The binder covers a patch of strands and adjoining loops on a bacterial Ig-like domain-containing protein from Domibacillus. The surface mixes hydrophobic side chains, charged residues and exposed backbone. All structures and binding outcomes described here are computed predictions, and none is a laboratory measurement.

Target sequence: MIKPFIQLAAVLIFLTGCQPEEQTVEMEKAPLQQLDSEENGLSISLRKVTDSELTIVIQNGRNIDFTYGRPFRIEQRIDNVWYVLPFNEDGSAFEDIKLLAGPRKQTIETVSLSQLADPLVPGDYRIVKSFSAFSINEQGAGVDGEAFWLAAPFKKEAIRSE

Starting binder, a helical minibinder of 89 residues: NPLYEKRLLTPEEKEKLIAAENKAQERWKEFREEYPDHPKLKEIMAIFKELMRRIQRPTLGNAEFSQLEIDQLHKESDEFIALLEANKN

At the start, binder helix 1 hydrogen-bonds to the backbone of target E138 and G140. Helix 2 lies along target I136 to G140 and reaches target D65 and L100. The loop after it meets target K98, L99 and L100. Every edit is on the binder, and each trial is built on the running best and compared with it.

Trial 1 is L60F, and predicted affinity rises sharply. The loop leucine rests against target K98 and L100. Phenylalanine keeps those contacts and extends to target T67, L99 and F134, while binder N62 gains packing against target L100. The larger, flat ring probably covers this mostly nonpolar patch more completely. L60F is carried forward.

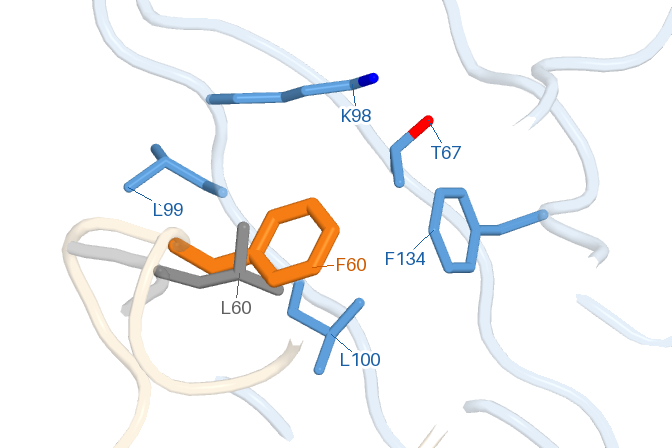
L60F beside target T67, K98, L99, L100 and F134, with the old side chain in gray, the new one in orange and target residues in blue. Only one of the repeated predictions is pictured each time, with dashes for its possible hydrogen bonds; the text goes by what most predictions agree on, which may be fewer bonds.

Trial 2, K6Y/K49T, gives weaker predicted binding. Binder K6, in a loop, sits near the like charge of target K105, and tyrosine removes that pairing without finding a lasting contact. On helix 2, K49 hydrogen-bonds to the backbone of target I136 and lies against I136 and N137. The shorter threonine keeps only the I136 packing. The lost reach may outweigh any relief from repulsion, though the edits are not separated.

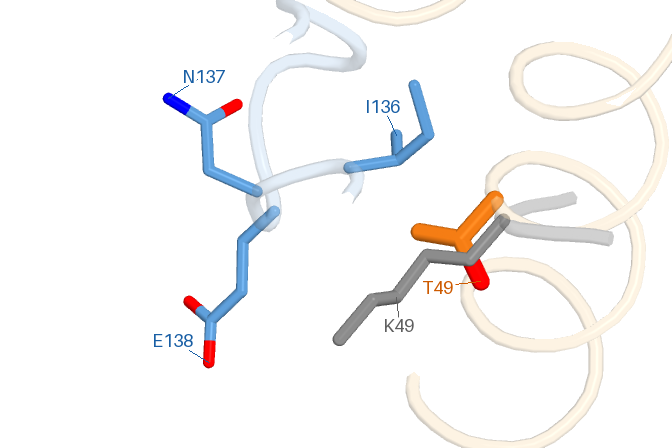
K49T with target I136, N137 and E138.

Trial 3 makes G61F/N62Q, which the calculation strongly disfavors. In the running best, loop residue G61 forms a backbone-to-backbone hydrogen bond with target K98. Binder N62 hydrogen-bonds to target Y68 and the L100 backbone, and rests against L99 and L100. The variant cannot be placed reliably, so its contacts are unknown. Losing glycine's flexibility or lengthening the amide side chain could each upset this closely fitted loop.

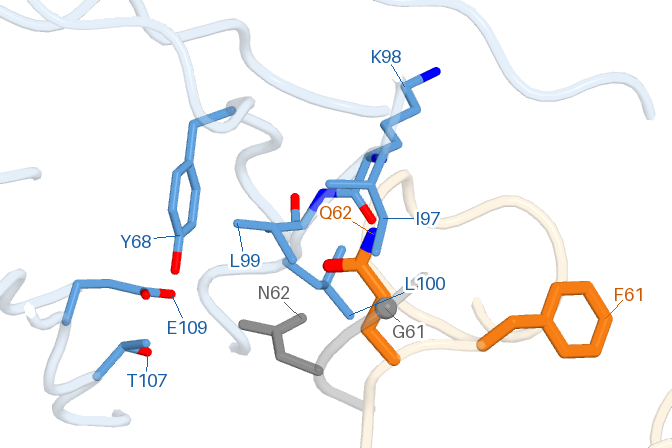
G61F/N62Q laid onto the earlier design's pose, near target Y68, K98, L99 and L100.

In trial 4, R53F/R57L, predicted affinity falls. Both helix 2 arginines form salt bridges with target D65. Binder F53 keeps the packing on target I136 and also lies against D65 and F134, while binder L57 stays against target L100. Neither can pair with a carboxylate, and the nonpolar contact apparently does not repay the lost salt bridges.

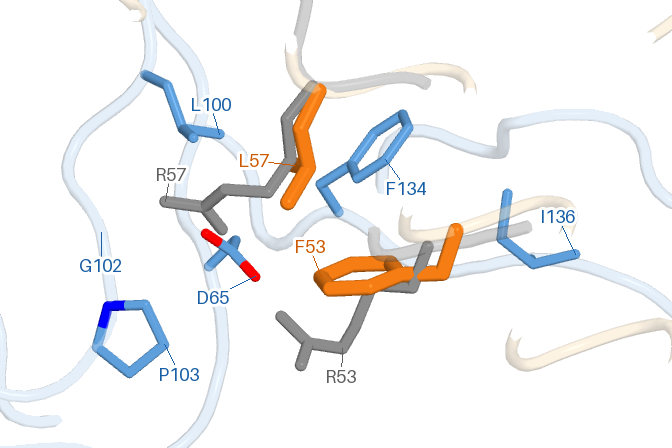
R53F/R57L with target D65, L100, F134 and I136.

Trial 5 is M52Y/N62Y, and predicted binding is much weaker. Binder M52 on helix 2 normally lies against target I136 and G140, and binder N62 ties the loop to target Y68, L99 and L100. With tyrosine at both positions, no dependable binding arrangement emerges. The rigid rings may crowd these sites, but there are no new contacts to confirm it.

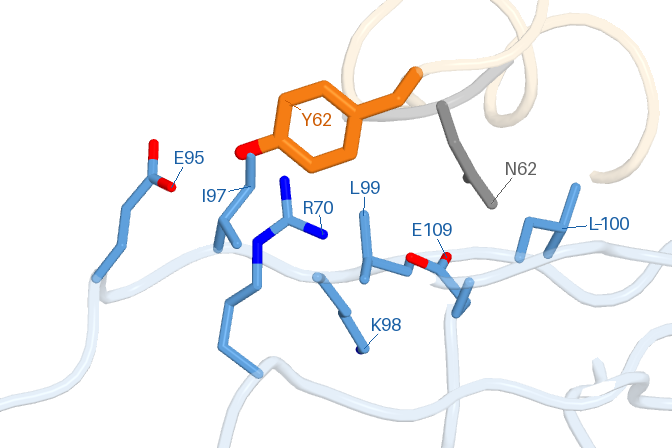
N62Y superimposed on the earlier design's pose, near target I97, K98, L99, L100 and E109.

Trial 6, F60I/N62F, is predicted to destabilize the complex greatly. Binder I60 retains target L100 and F134 but no longer reaches T67, K98 or L99. Binder F62 trades the asparagine's hydrogen bonds and packing for contact with target I97, and binder R53 loses target I136. Hydrophobicity alone seems insufficient in this loop, where shape and hydrogen bonding probably both matter.

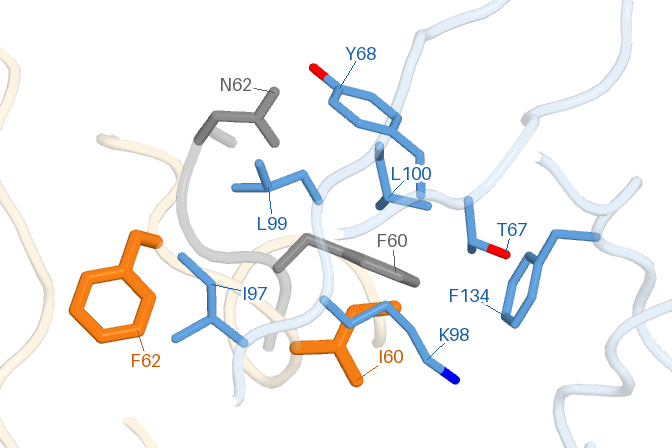
F60I/N62F with target T67, Y68, I97, K98, L99, L100 and F134.

Trial 7 makes R32K/L68A, and predicted binding is stronger. On helix 1, arginine and lysine alike only graze target E138 and Q139. Binder position 68, on helix 3, has no persistent target contact before or after, and binder N62 loses its packing on target L100. The contacts do not explain the gain, and neither edit can be credited alone. The running best becomes R32K/L60F/L68A.

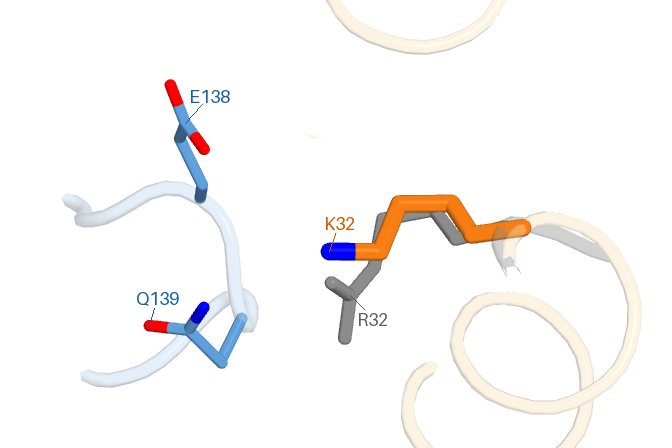
R32K with target E138 and Q139.

Trial 8, R57Y, is disfavored by the calculation. Tyrosine keeps the contact with target L100 but merely leans against target D65, where arginine makes a salt bridge. Next door, binder Q56 loses its hydrogen bond to the backbone of target G142. These polar losses are a plausible cause.

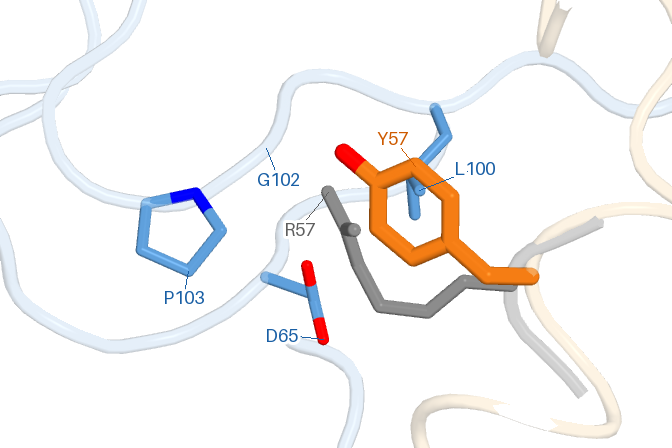
R57Y with target D65, L100, G102 and P103.

With R53F/Q56G in trial 9, predicted affinity falls steeply. Binder F53 touches target D65 and I136 but cannot make the salt bridge. Glycine at binder position 56 gives up the hydrogen bonds to the backbone of target G140 and G142, and the binder shifts on the target. Glycine also tends to loosen helices, so helix 2 may lose stability along with its anchors.

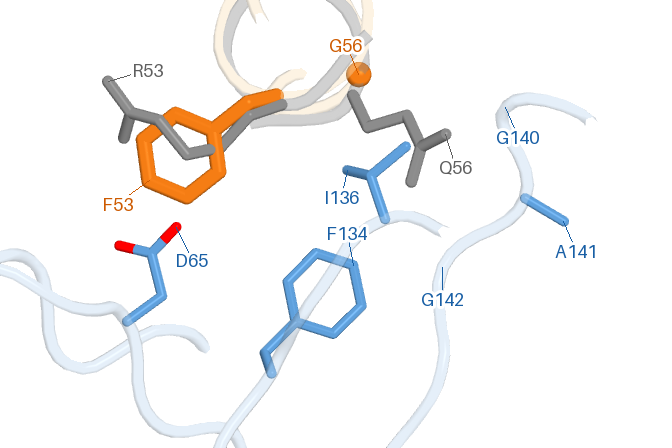
R53F/Q56G with target D65, F134, I136, G140 and G142.

Trial 10 is R57K/N62L, and predicted binding is far weaker. Lysine preserves the salt bridge with target D65 and the packing on L100. Leucine, close to asparagine in size, still touches target L99 but cannot hydrogen-bond to Y68 or the L100 backbone. Binder F60 also loses target L99. The contacts point toward N62L as the larger cost, although it is not tested alone.

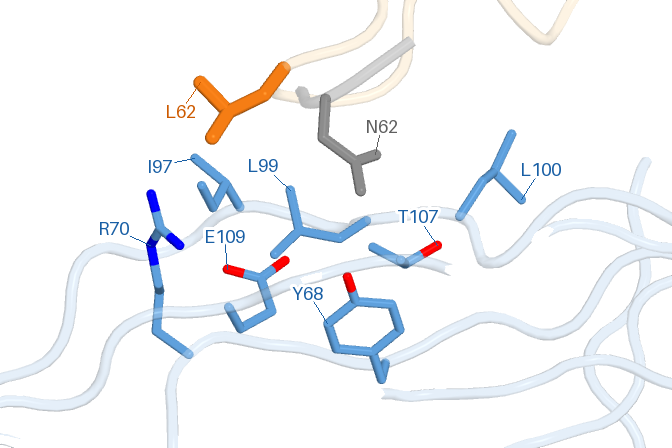
N62L with target Y68, I97, L99, L100 and E109.

Trial 11, F48A, is predicted to destabilize the complex severely. The ring on helix 2 lies over target Q139 and G140, and alanine keeps no stable contact there. Farther along the helix, binder R53 loses target I136, and binder R57 loses target D65 and L100. A new hydrogen bond from binder K32 to the target E138 backbone does not compensate. F48 probably helps seat the whole helix.

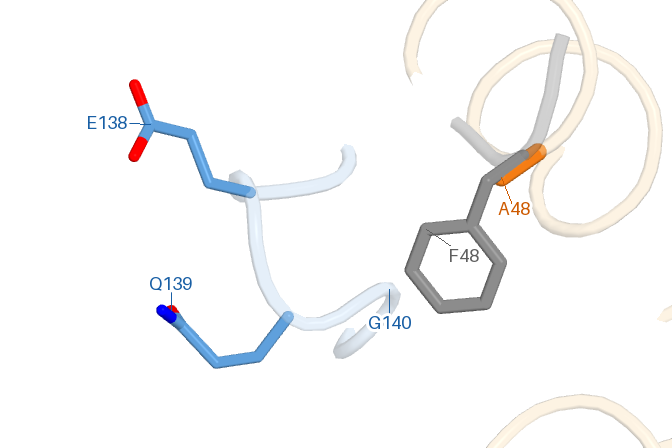
F48A with target E138, Q139 and G140.

Trial 13 follows the same numbering as trial 12, which makes Q56I/N62L and lowers predicted affinity. Binder I56 exchanges the hydrogen bonds to target G140 and G142 for packing against F134. Binder L62 touches target I97 and L99 without the asparagine's hydrogen bonds. Binder R53 and F60 also lose target I136 and L99, respectively. Nonpolar side chains seem poor substitutes for amides that face exposed target backbone.

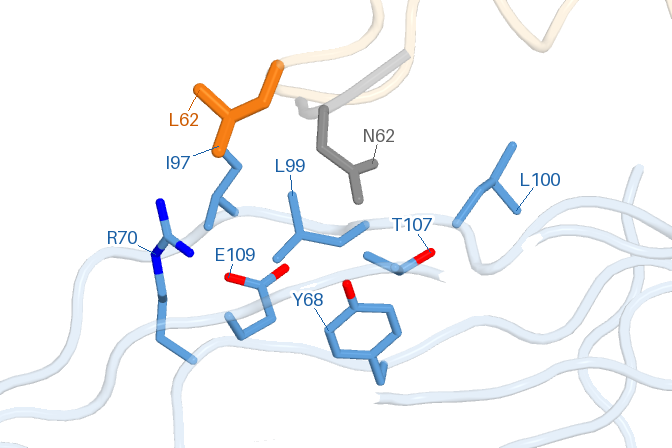
N62L, from Q56I/N62L, with target Y68, I97, L99 and L100.

In trial 13, K32A, predicted affinity is essentially unchanged. The lysine only brushes target E138 and Q139, and alanine has no consistent contact. This side chain appears to contribute little in this design. The running best keeps K32.

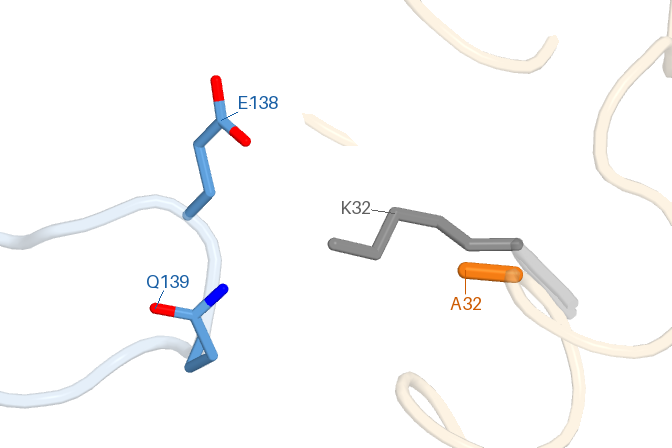
K32A with target E138 and Q139.

Trial 14 makes F60N, and predicted affinity falls a long way. The ring's broad contact with target T67, K98, L99, L100 and F134 shrinks to a light touch on K98 and L100. Binder Q56, G61 and N62 also lose their hydrogen bonds to the backbone of target G142, K98 and L100, respectively. This single edit suggests that the ring both covers the hydrophobic patch and holds its neighbors in position.

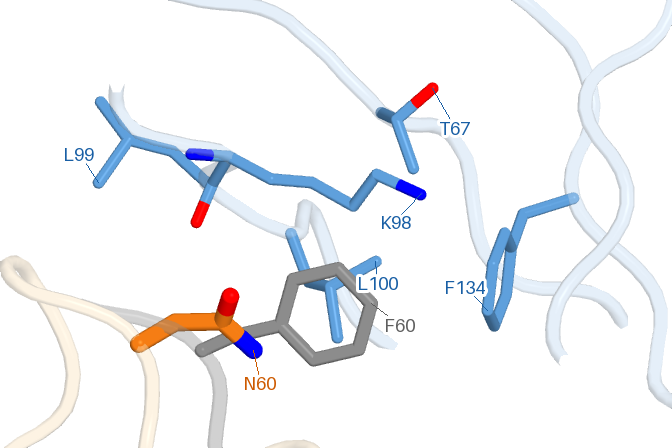
F60N with target T67, K98, L99, L100 and F134.

Trial 15, F60W/N62W, yields weaker predicted binding. Binder W60 keeps target K98, L100 and F134 but loses T67 and L99. Binder W62 lies against target I97 and K98 in place of the asparagine's contacts. The bond from binder G61 to target K98 disappears, as does the salt bridge from binder R57 to target D65, while binder K32 gains a bond to the target E138 backbone. The bulky rings seem to retain some packing at the expense of the loop's fit.

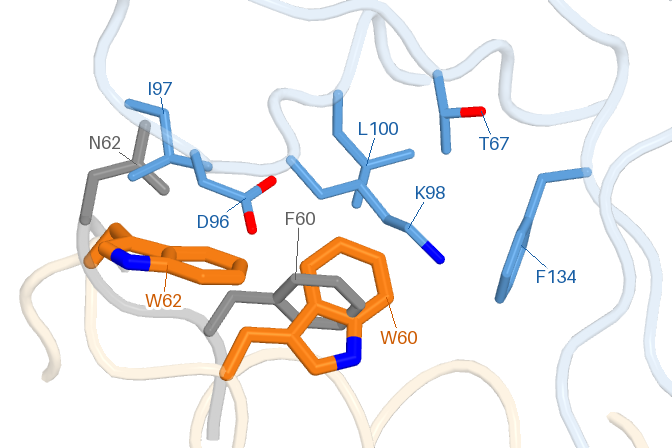
F60W/N62W with the old binder laid onto the new pose, near target I97, K98, L100 and F134.

Trial 16, R57Y/P58S, is favored by the calculation. Binder Y57 replaces the salt bridge with a hydrogen bond to target D65 and lies against D65 and L100. Binder K32 gains a bond to the target E138 backbone, and binder F60 loses target T67. Neither proline nor serine at binder position 58 holds a target contact. Yet R57Y alone is disfavored on the same background in trial 8, so P58S makes the difference in this pairing. Removing proline may let the end of helix 2 adjust so that the tyrosine hydroxyl reaches the carboxylate. Both edits are carried forward.

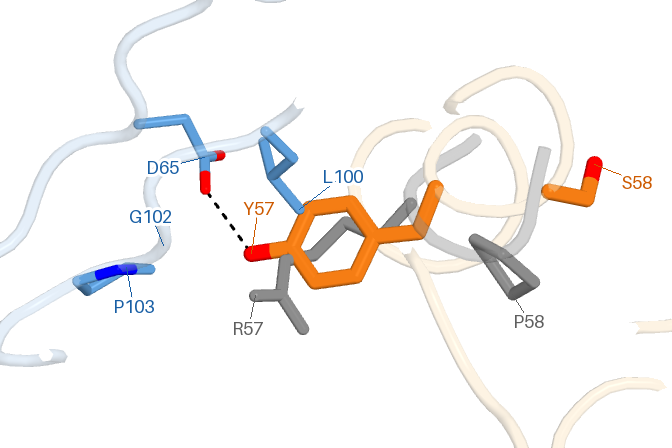
R57Y/P58S with target D65, L100, G102 and P103.

Trial 17 is Q25Y/R53L, and predicted binding is much weaker. In the running best, Q25 on helix 1 hydrogen-bonds to the backbone of target G140, while binder R53 pairs with target D65 and rests on I136. The variant's position on the target is too uncertain for contacts to be read. Removing polar anchors from both helices is a plausible cause, but their shares are unknown.

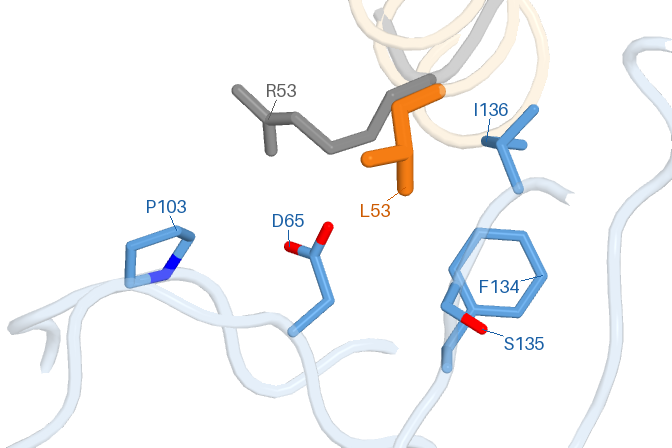
R53L overlaid on the earlier design's pose, near target D65, F134 and I136.

The overall best is the design from trial 16, R32K/R57Y/P58S/L60F/L68A. Its predicted binding is far stronger than that of the starting design, and its interface is modelled with confidence.

Final binder sequence: NPLYEKRLLTPEEKEKLIAAENKAQERWKEFKEEYPDHPKLKEIMAIFKELMRRIQYSTFGNAEFSQAEIDQLHKESDEFIALLEANKN

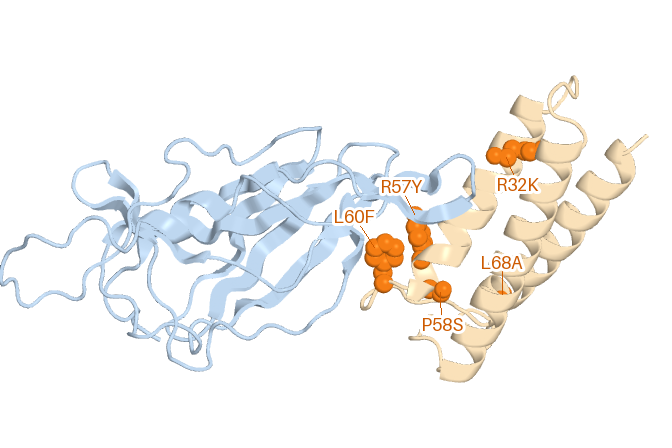
The whole final complex, with the target in pale blue, the binder in pale orange and the side chains that differ from the start as orange spheres.

For this target, the predictions favor phenylalanine at binder position 60, over target K98, L99, L100 and F134, and at binder position 48, over target Q139 and G140. Single edits support both. Around these rings they favor hydrogen bonds to exposed target backbone, supplied by binder Q25, K49, Q56, G61 and N62, with binder M52 against target I136. That evidence comes from paired edits and is less certain for each position. Target D65 is best served by polar partners: arginine at binder position 53, and at 57 either arginine or, better, tyrosine accompanied by S58.

The predictions disfavor small or polar replacements for the phenylalanines, nonpolar side chains facing target D65, and exchanging the amides of binder Q56 or N62 for hydrophobic bulk. Every variant that replaces N62 fares worse, always alongside another edit. Binder position 32 appears more tolerant, accepting lysine or alanine about equally where they are compared.